Biochemist: The target is the flagellar protein FliT from Candidatus Manganitrophaceae, possibly just one domain of it.

Target sequence: MERSSAMGAEELIKEYEMFRVLTQQMLESVKNDEWDRIAEIGERREKRLKELMALDDTFMTDLSERARWSDLIRQCLEMNGEMQSLIEEKMGALQKNYNDGKKMFQAYHPHSGG

Starting antibody Fv: VH: EVQLVESGGGLIQPGGSLRLSCAASGLTVSSARMSWVRQAPGKGLEWVSVILSRGNTYYADSVKGRFTISRDNSKNTLYLQMNSLRAEDTAVYYCARDSGFLSSWGQGTLVTVSS VL: DIQMTQSPSSLSASVGDRVTITCQASQDIYFLVNWYQQKPGKAPKLLIYDADTLHTGVPSRFSGSGSGTDFTFTISSLQPEDIATYYCQQDYTKPLTFGQGTRLEIK

In silico complex, binder last:
């Protein structure tokens, strides 16, 4: 494992910035009802997330770089929350119809548990 | 698999109009982001227009006000209406599935604008 | 608009050579660069998206790297069928823009 090429603080920050950019594009796609694009961006985010989870942040010793890294994580979490709220709002009628059908089936078959 | 087939190209005089079609299979045009890209003979690629799944449209400055992208969801077909054609619009026109990257392309249809 | 500048504009190489093409964006576009191959008389074909991700079915001799403004496309061992023009393209913002192209020929 090479310190400068694999685990540099600058490389880690750039990966989190890309994840933030993809998250922002996903939020824009949710706002525009572009469901196929949401799925495609989701796959691209998952690829980046797997790479980030494999990285070891023990090489990040500069306090300002740690602060920027933490702020990027915070921004992504905020956008994920906003997306979740918008998806629930936009999909509410469809999900309600599905859930109502599921609840009706379970009420008819109460011993099946569920 | 996605297949895109352009048609409607041809020879037209400056100031004329032409409508290009892009018939799609393997994707639903009404739920996809679709773009037109053109390539003048011997030249590079130039993005022309996109229609988003929601129906919003965007255009390159070189074609704004003259070209209109649209679709007919019942025919699963994308269109490019080209008005007030100019010599510099001479190109092969491709339609493409647009995810930011252009993952599927048609074979193209040639538009020649010449007096 | 984001300008994409490719280098070189043309290139000759021998079969088996490592080929490198670069692309520079006029502003930071993170990893949002894509690479296309266009053979004479054919439509472009997507090879790489997001700077480094191979599109399905693309041979592993093709690769990409870079972030920010500077991007590199590499063919690790040139094959005769790789004769084509190669384009980079950004999708960070509209309008989508392409590099001028790099024509690759076999010596």
């Amino acid at each position: 494992m090479e310190r400068s090429s694999a685990m540099g603080a600058e490389e880690l920050i750039k990966e989190y910035e890309m994840f933030r950019v993809l998250t922002q594009q996903m939020l824009e796609s949710v706002k525009n009802d572009e469901w196929d694009r949401i799925a495609e961006i989701g796959e691209r985010r998952e690829k980046r997330l797997k790479e980030l989870m494999a990285l070891d942040d023990t090489f990040m010793t500069d306090l300002s770089e740690r602060a920027r890294w933490s702020d990027l994580i915070r921004q992504c979490l905020e956008m994920n929350g906003e997306m979740q709220s918008l998806i629930e709002e936009k999909m509410g009628a469809l999900q309600k119809n599905y859930n109502d059908g599921k609840k009706m089936f379970q009420a008819y078959h109460p011993h099946s548990g569920g | 698999e996605v297949q895109l087939v352009e048609s409607g190209g041809g020879l037209i005089q400056p100031g004329g109009s032409l409508r290009l079609s892009c018939a799609a299979s393997g994707l639903t045009v009404s739920s996809a982001r679709m773009s037109w890209v053109r390539q003048a003979p011997g030249k590079g690629l130039e993005w022309v227009s996109v229609i988003l799944s929601r129906g919003n449209t965007y255009y390159a400055d070189s074609v704004k006000g003259r070209f209109t992208i649209s679709r007919d969801n019942s025919k699963n077909t994308l269109y490019l209406q080209m008005n007030s054609l100019r010599a510099e619009d001479t190109a092969v026109y491709y339609c493409a599935r647009d995810s930011g990257f252009l993952s599927s392309w048609g074979q193209g249809t040639l538009v020649t604008v010449s007096s | 608009d984001i300008q994409m500048t490719q280098s070189p504009s043309s290139l000759s190489a021998s079969v088996g050579d490592r080929v490198t093409i670069t692309c520079q964006a006029s502003q930071d576009i993170y990893f949002l660069v894509n690479w296309y191959q266009q053979k004479p008389g054919k439509a472009p074909k997507l090879l790489i998206y997001d700077a480094d991700t191979l599109h399905t079915g693309v041979p592993s001799r093709f690769s990409g790297s870079g972030s920010g403004t500077d991007f590199t496309f590499t063919i690790s061992s040139l094959q005769p069928e790789d004769i084509a023009t190669y384009y980079c393209q950004q999708d960070y913002t509209k309008p989508l823009t392409f590099g001028q192209g790099t024509r690759l020929e076999i010596k």

Where is the site?

Structural biologist: Mostly on helices between K14 and R48, with a loop at D33 and E34, plus K90. H: and L: mark the binder's heavy and light chains, numbered sequentially along each; target residues have no prefix. All structures and binding effects here are computed, not measured. Each candidate is compared with the template, the best design so far.

Biochemist: Do R to L at position H:33, S to N at H:99, F to L at L:31 and L to V at L:32 help or hurt?

Structural biologist: The start has no reliable pose, so its contacts are unknown. Neither, by prediction. The candidate is also unplaced, and the template stays.

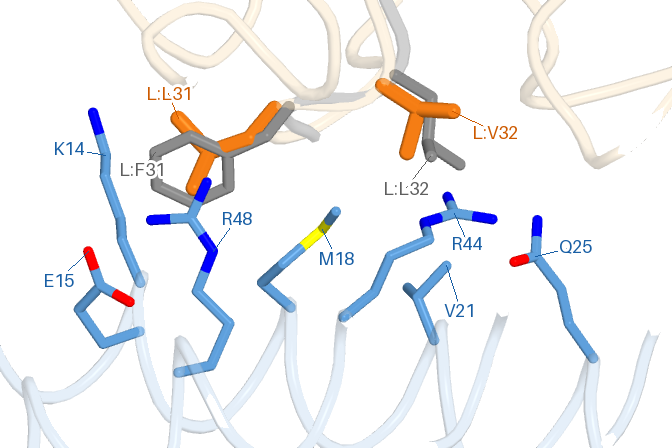
The L:31 and L:32 substitutions with M18, V21 and R48; in close-ups, old side chains are gray, new ones orange and target residues blue. Throughout, dashed lines are the polar contacts of just the one model drawn; the text goes by what most predictions agree on, which may be fewer bonds.

Biochemist: What do R to T at position H:54, S to Y at H:99, Y to L at L:30 and D to F at L:50 do to affinity?

Structural biologist: They reduce predicted affinity. Neither design docks convincingly, so contacts cannot explain it.

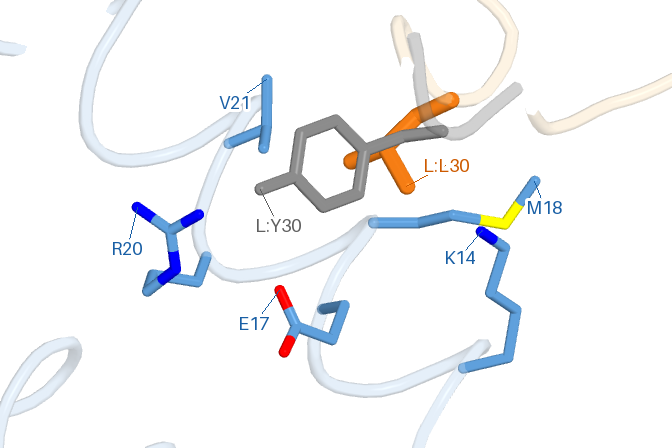
Y to L at L:30, with E17, M18 and V21.

Biochemist: Classify S to D at position H:53, D to W at L:50, D to Y at L:52 and Y to N at L:92: enhancing, neutral or detrimental?

Structural biologist: Detrimental, as modelled. CDR-L2 trades acids for aromatics, but without a pose I cannot assign blame.

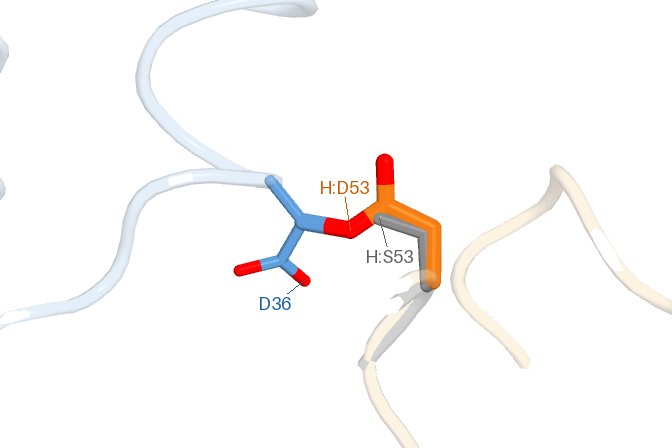
S to D at H:53 with D36, the old binder overlaid on the new pose.

Biochemist: With S to K at position H:53, R to Y at H:54, S to R at H:99 and Y to L at L:92, does it hold on as well?

Structural biologist: Yes, about as well in the prediction, still without a dependable pose. The template stays.

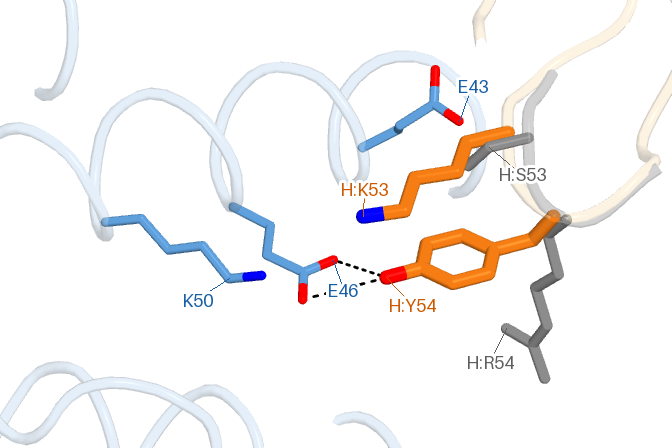
The H:53 and H:54 substitutions with E43, E46 and K50, the old binder overlaid on the new pose.

Biochemist: Do F to M at position H:101 and D to E at both L:50 and L:52 enhance binding?

Structural biologist: No, they reduce computed binding, although the acids keep their charge. No trustworthy contacts show why.

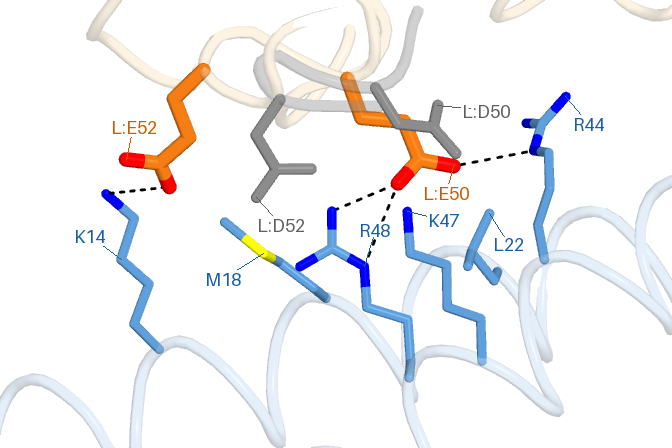
D to E at L:50 and L:52, with R44, K47 and R48.

Biochemist: Do N to H at position H:56, S to K at H:99 and F to G at H:101 make it stick better?

Structural biologist: No, predicted binding worsens. Glycine might loosen CDR-H3, but the placement is too uncertain to tell.

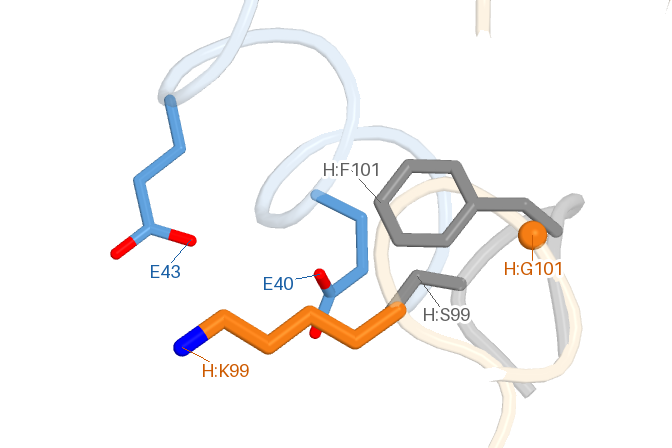
The H:99 and H:101 substitutions with E40 and E43, the old binder overlaid on the new pose.

Biochemist: Do L to Q at position H:52, F to W at H:101, T to E at L:53 and D to Y at L:91 help or hurt?

Structural biologist: They are predicted to hurt, again with no settled interface to interpret.

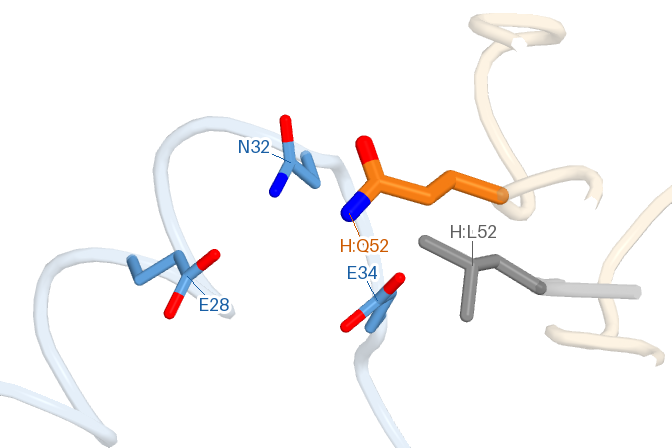
L to Q at H:52, with E28, N32 and E34.

Biochemist: What happens to affinity with S to R at position H:31, L to P at H:52, L to F at L:32 and D to N at L:91?

Structural biologist: Modelled affinity falls. Proline could distort CDR-H2, though the pose remains unresolved. We keep the starting template.

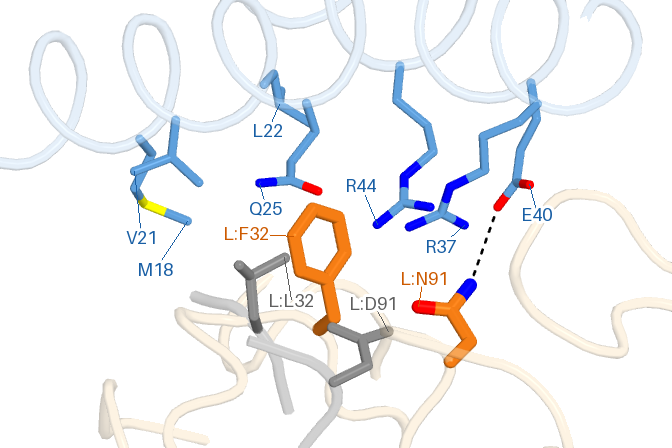
The L:32 and L:91 substitutions, with M18, Q25 and R44.

Biochemist: How would you classify S to R at position H:31 alone?

Structural biologist: This CDR-H1 serine has no known partner. Enhancing, by prediction, so this becomes the template. A credible pose emerges, with H:R31 grazing D36. Attraction to that acidic patch may contribute, though so light a contact explains little. The previous candidate's loss presumably involves its other substitutions.

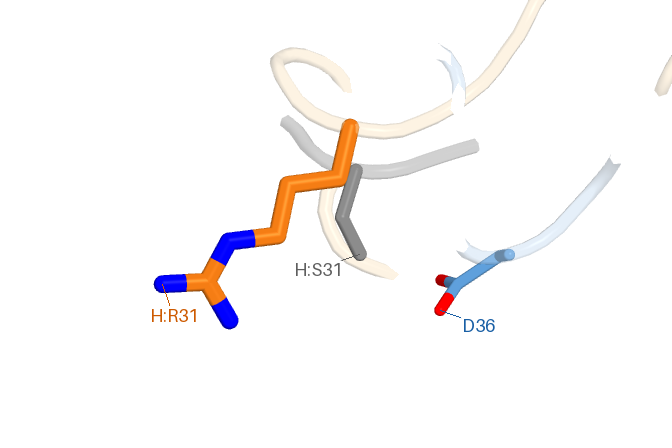
S to R at H:31, with D36.

Biochemist: Does it still hold on with R to L at position H:33, S to N at H:53, F to H at L:31 and D to E at L:91?

Structural biologist: H:R33 forms a salt bridge with E34 and lies against R37, despite their like charges. L:F31 rests on M18, L22 and R48, while H:S53 skims D33 and E34, and L:D91 skims Q25. No, it is predicted to hold far less well. The pose dissolves, plausibly because an ion pair and hydrophobic packing are disrupted together.

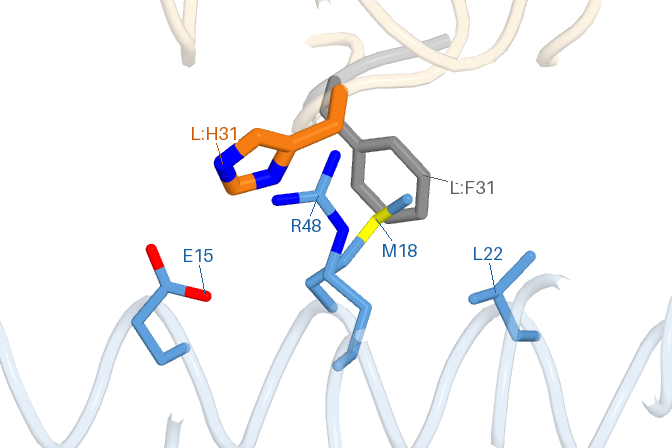
F to H at L:31, with M18, L22 and R48.

Biochemist: Do L to K at position H:52, S to G at H:53 and D to Q at L:91 enhance binding?

Structural biologist: H:L52 leans on N32; the other two make those same faint contacts. Yes, they enhance predicted binding and are carried forward. H:K52 keeps N32 and adds a salt bridge to E28, the H:G53 backbone hydrogen-bonds to E34, and L:Q91 hydrogen-bonds to R44. H:R33 also reaches E28, although L:Y30 loses a bond to R20. Better charge matching around E28 is a likely reason, but the credit cannot be divided.

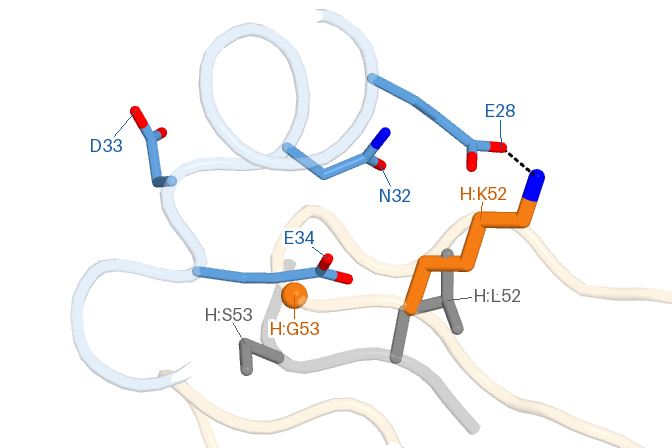
The H:52 and H:53 substitutions, with E28, N32 and E34.

Biochemist: Does A to S at position H:32 make it stick better?

Structural biologist: The alanine has no lasting target contact. No, computed binding stays roughly where it was, as does the template. The serine only brushes D36, probably too lightly to matter.

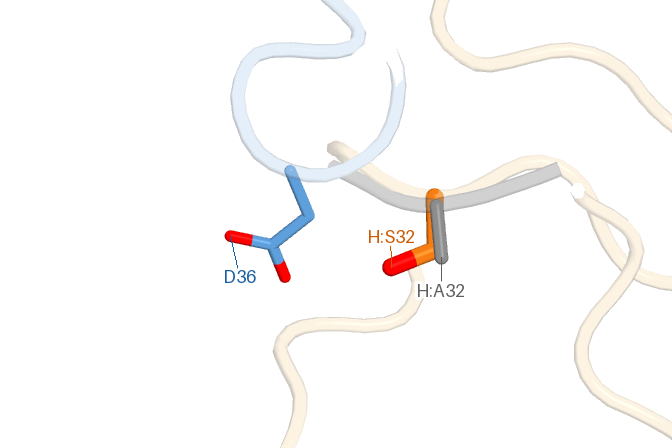
A to S at H:32, with D36.

Biochemist: Do R to N at position H:33, G to L at H:53, S to E at H:99 and G to W at H:100 help or hurt?

Structural biologist: H:R33 bridges E28 and E34, H:G53 bonds to E34, H:S99 bonds to E40 and R44, and H:G100 grazes R37. They hurt badly in the prediction. No reliable pose survives. Lost salt bridges, an acid facing E40 and bulk replacing glycines could each contribute.

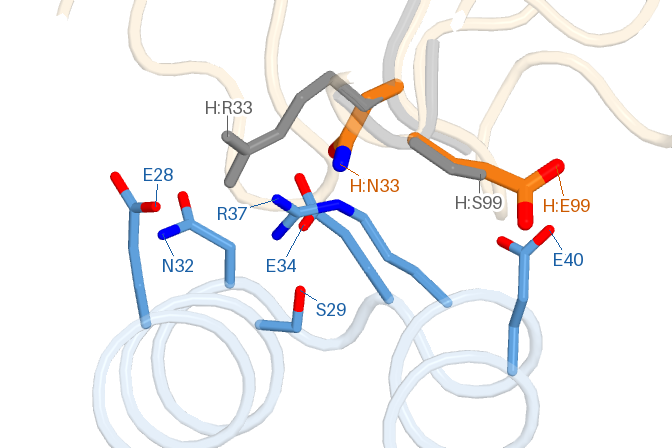
The H:33 and H:99 substitutions with E28, E34 and E40, the candidate overlaid on the template's pose.

Biochemist: What does Y to R at position L:49 do to affinity?

Structural biologist: This framework tyrosine lies against R44. The substitution reduces predicted affinity. It puts a positive charge beside R44, so repulsion probably replaces useful packing. L:F31 also slips off K14 and E15, and L:L32 off M18; gains elsewhere, including a salt bridge from H:R97 to D36, apparently fail to compensate.

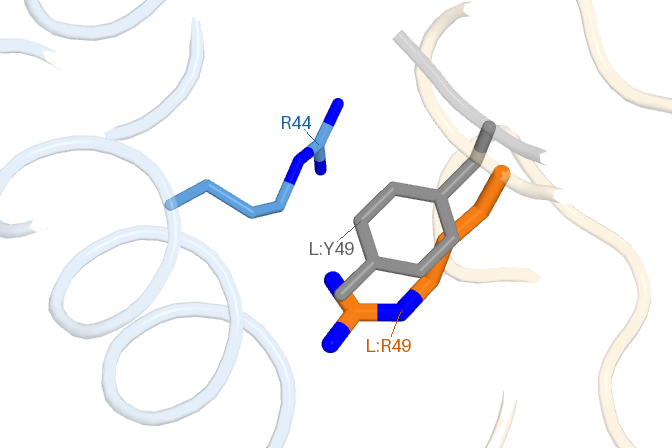
Y to R at L:49, with R44.

Biochemist: Classify R to S at position H:31, G to S at H:53 and Y to L at L:30.

Structural biologist: H:R31 skims D33, E34 and W35, H:G53 bonds to E34, and L:Y30 covers E17 and V21. Neutral, as computed, so the template stays. H:S31 loses contact, H:S53 adds a side-chain bond to E34, and L:L30 keeps the packing and adds M18. Contacts with N32 loosen, so gains and losses may cancel. H:R31 seems dispensable in this setting.

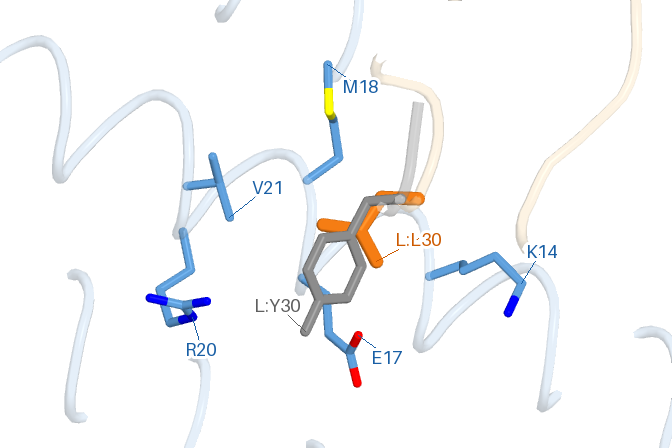
Y to L at L:30, with E17, M18 and V21.

Biochemist: With R to K at position H:33, R to H at H:97, G to R at H:100 and F to M at L:31, does it hold on as well?

Structural biologist: H:R33 pairs with E28 and E34, H:R97 brushes D36, H:G100 brushes R37, and L:F31 sits on K14, E15, M18 and R48. No, the modelled hold is much weaker. The pose becomes unreliable. Lysine may not span both acids as arginine does, and H:R100 could repel R37, but neither is tested alone.

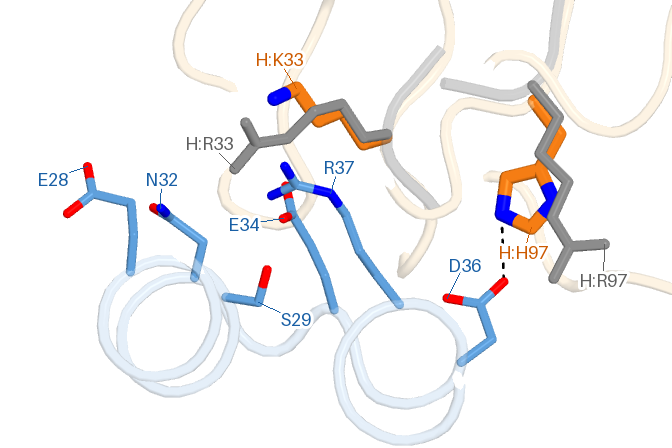
The H:33 and H:97 substitutions, with E28, E34 and D36.

Biochemist: Do V to I at position H:29, A to S at H:32, N to S at H:56 and T to S at L:53 enhance binding?

Structural biologist: H:V29 and H:A32 make no steady contact, H:N56 grazes N32, and L:T53 hydrogen-bonds to K47. Yes, predicted binding improves, giving a new template. H:I29 stays clear of the target, and the serines touch it only lightly. Elsewhere, H:R97 gains a salt bridge with D36 and H:D98 with R37, while H:S99 loses its hydrogen bonds and the light chain its bonds to K47. I infer an indirect benefit from CDR-H3 settling differently.

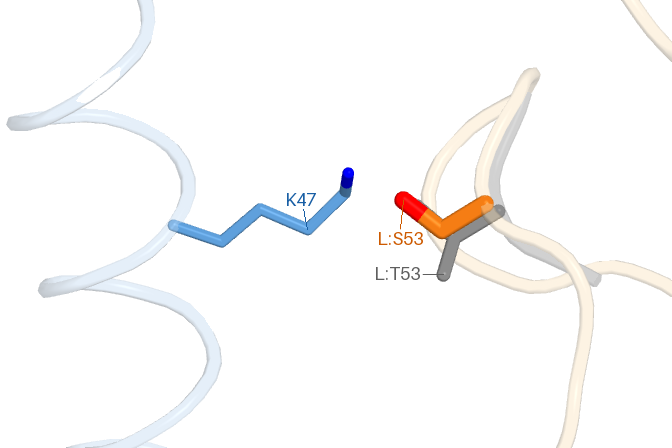
T to S at L:53, with K47.

Biochemist: Do D to Q at position H:98, L to F at L:32, D to M at L:50 and Q to H at L:91 make it stick better?

Structural biologist: H:D98 pairs with R37, and L:D50 with R44 while touching M18. L:L32 nestles against M18 and V21, and L:Q91 makes a backbone hydrogen bond with Q25. No, predicted binding is far worse. The binder loses its defined placement, plausibly because the arginines lose their acidic partners; phenylalanine may also crowd M18.

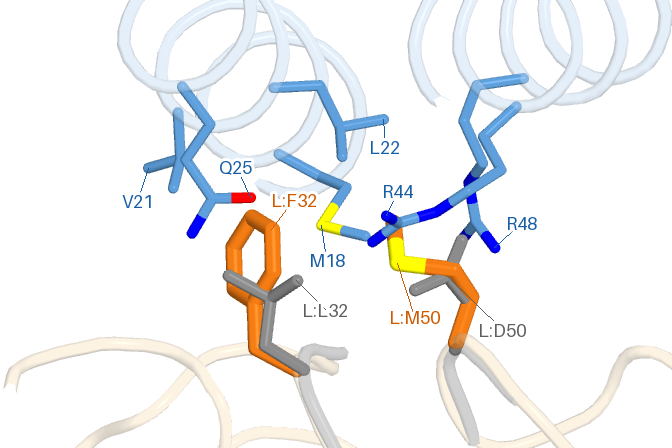
The L:32 and L:50 substitutions with M18, V21 and R44, the candidate overlaid on the template's pose.

Biochemist: Which design is best overall?

Structural biologist: The template carrying H:I29, H:R31, H:S32, H:K52, H:G53, H:S56, L:S53 and L:Q91. It is predicted to bind far better than the start, with moderate confidence in the interface.

Final sequence: VH: EVQLVESGGGLIQPGGSLRLSCAASGLTISRSRMSWVRQAPGKGLEWVSVIKGRGSTYYADSVKGRFTISRDNSKNTLYLQMNSLRAEDTAVYYCARDSGFLSSWGQGTLVTVSS VL: DIQMTQSPSSLSASVGDRVTITCQASQDIYFLVNWYQQKPGKAPKLLIYDADSLHTGVPSRFSGSGSGTDFTFTISSLQPEDIATYYCQQQYTKPLTFGQGTRLEIK

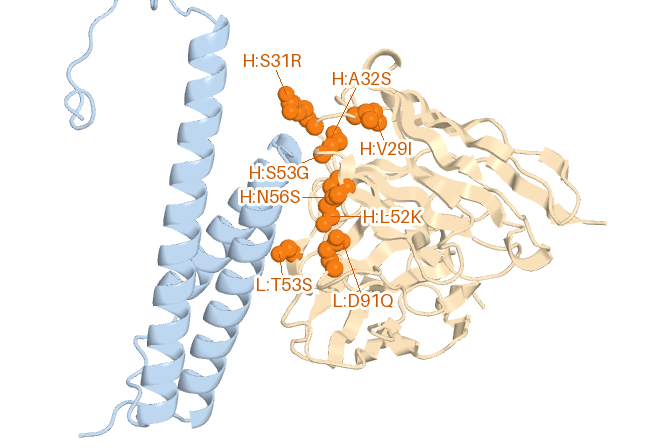
The final complex, with the target pale blue, the binder pale orange and side chains differing from the start as orange spheres.

Biochemist: What does this target want from a binder?

Structural biologist: The predictions favor charges matched patch by patch. Basic side chains face its acids: H:R33 at E28 and E34, H:K52 and L:K94 at E28, H:R54 at D33, and H:R97 at D36. Acids face its arginines: H:D98 at R37, L:D50 at R44, and L:D52 at R48. Aromatic or aliphatic residues at L:30, L:31, L:32 and L:92 cover the surface around M18 and V21, while small residues suit H:53 beside E34.

The clearest thing to avoid is a positive charge at L:49, where tyrosine fits against R44. Replacing H:R33 or L:F31, removing the acids at H:98 and L:50, or enlarging H:G100 also looks risky, though that evidence comes only from combined substitutions.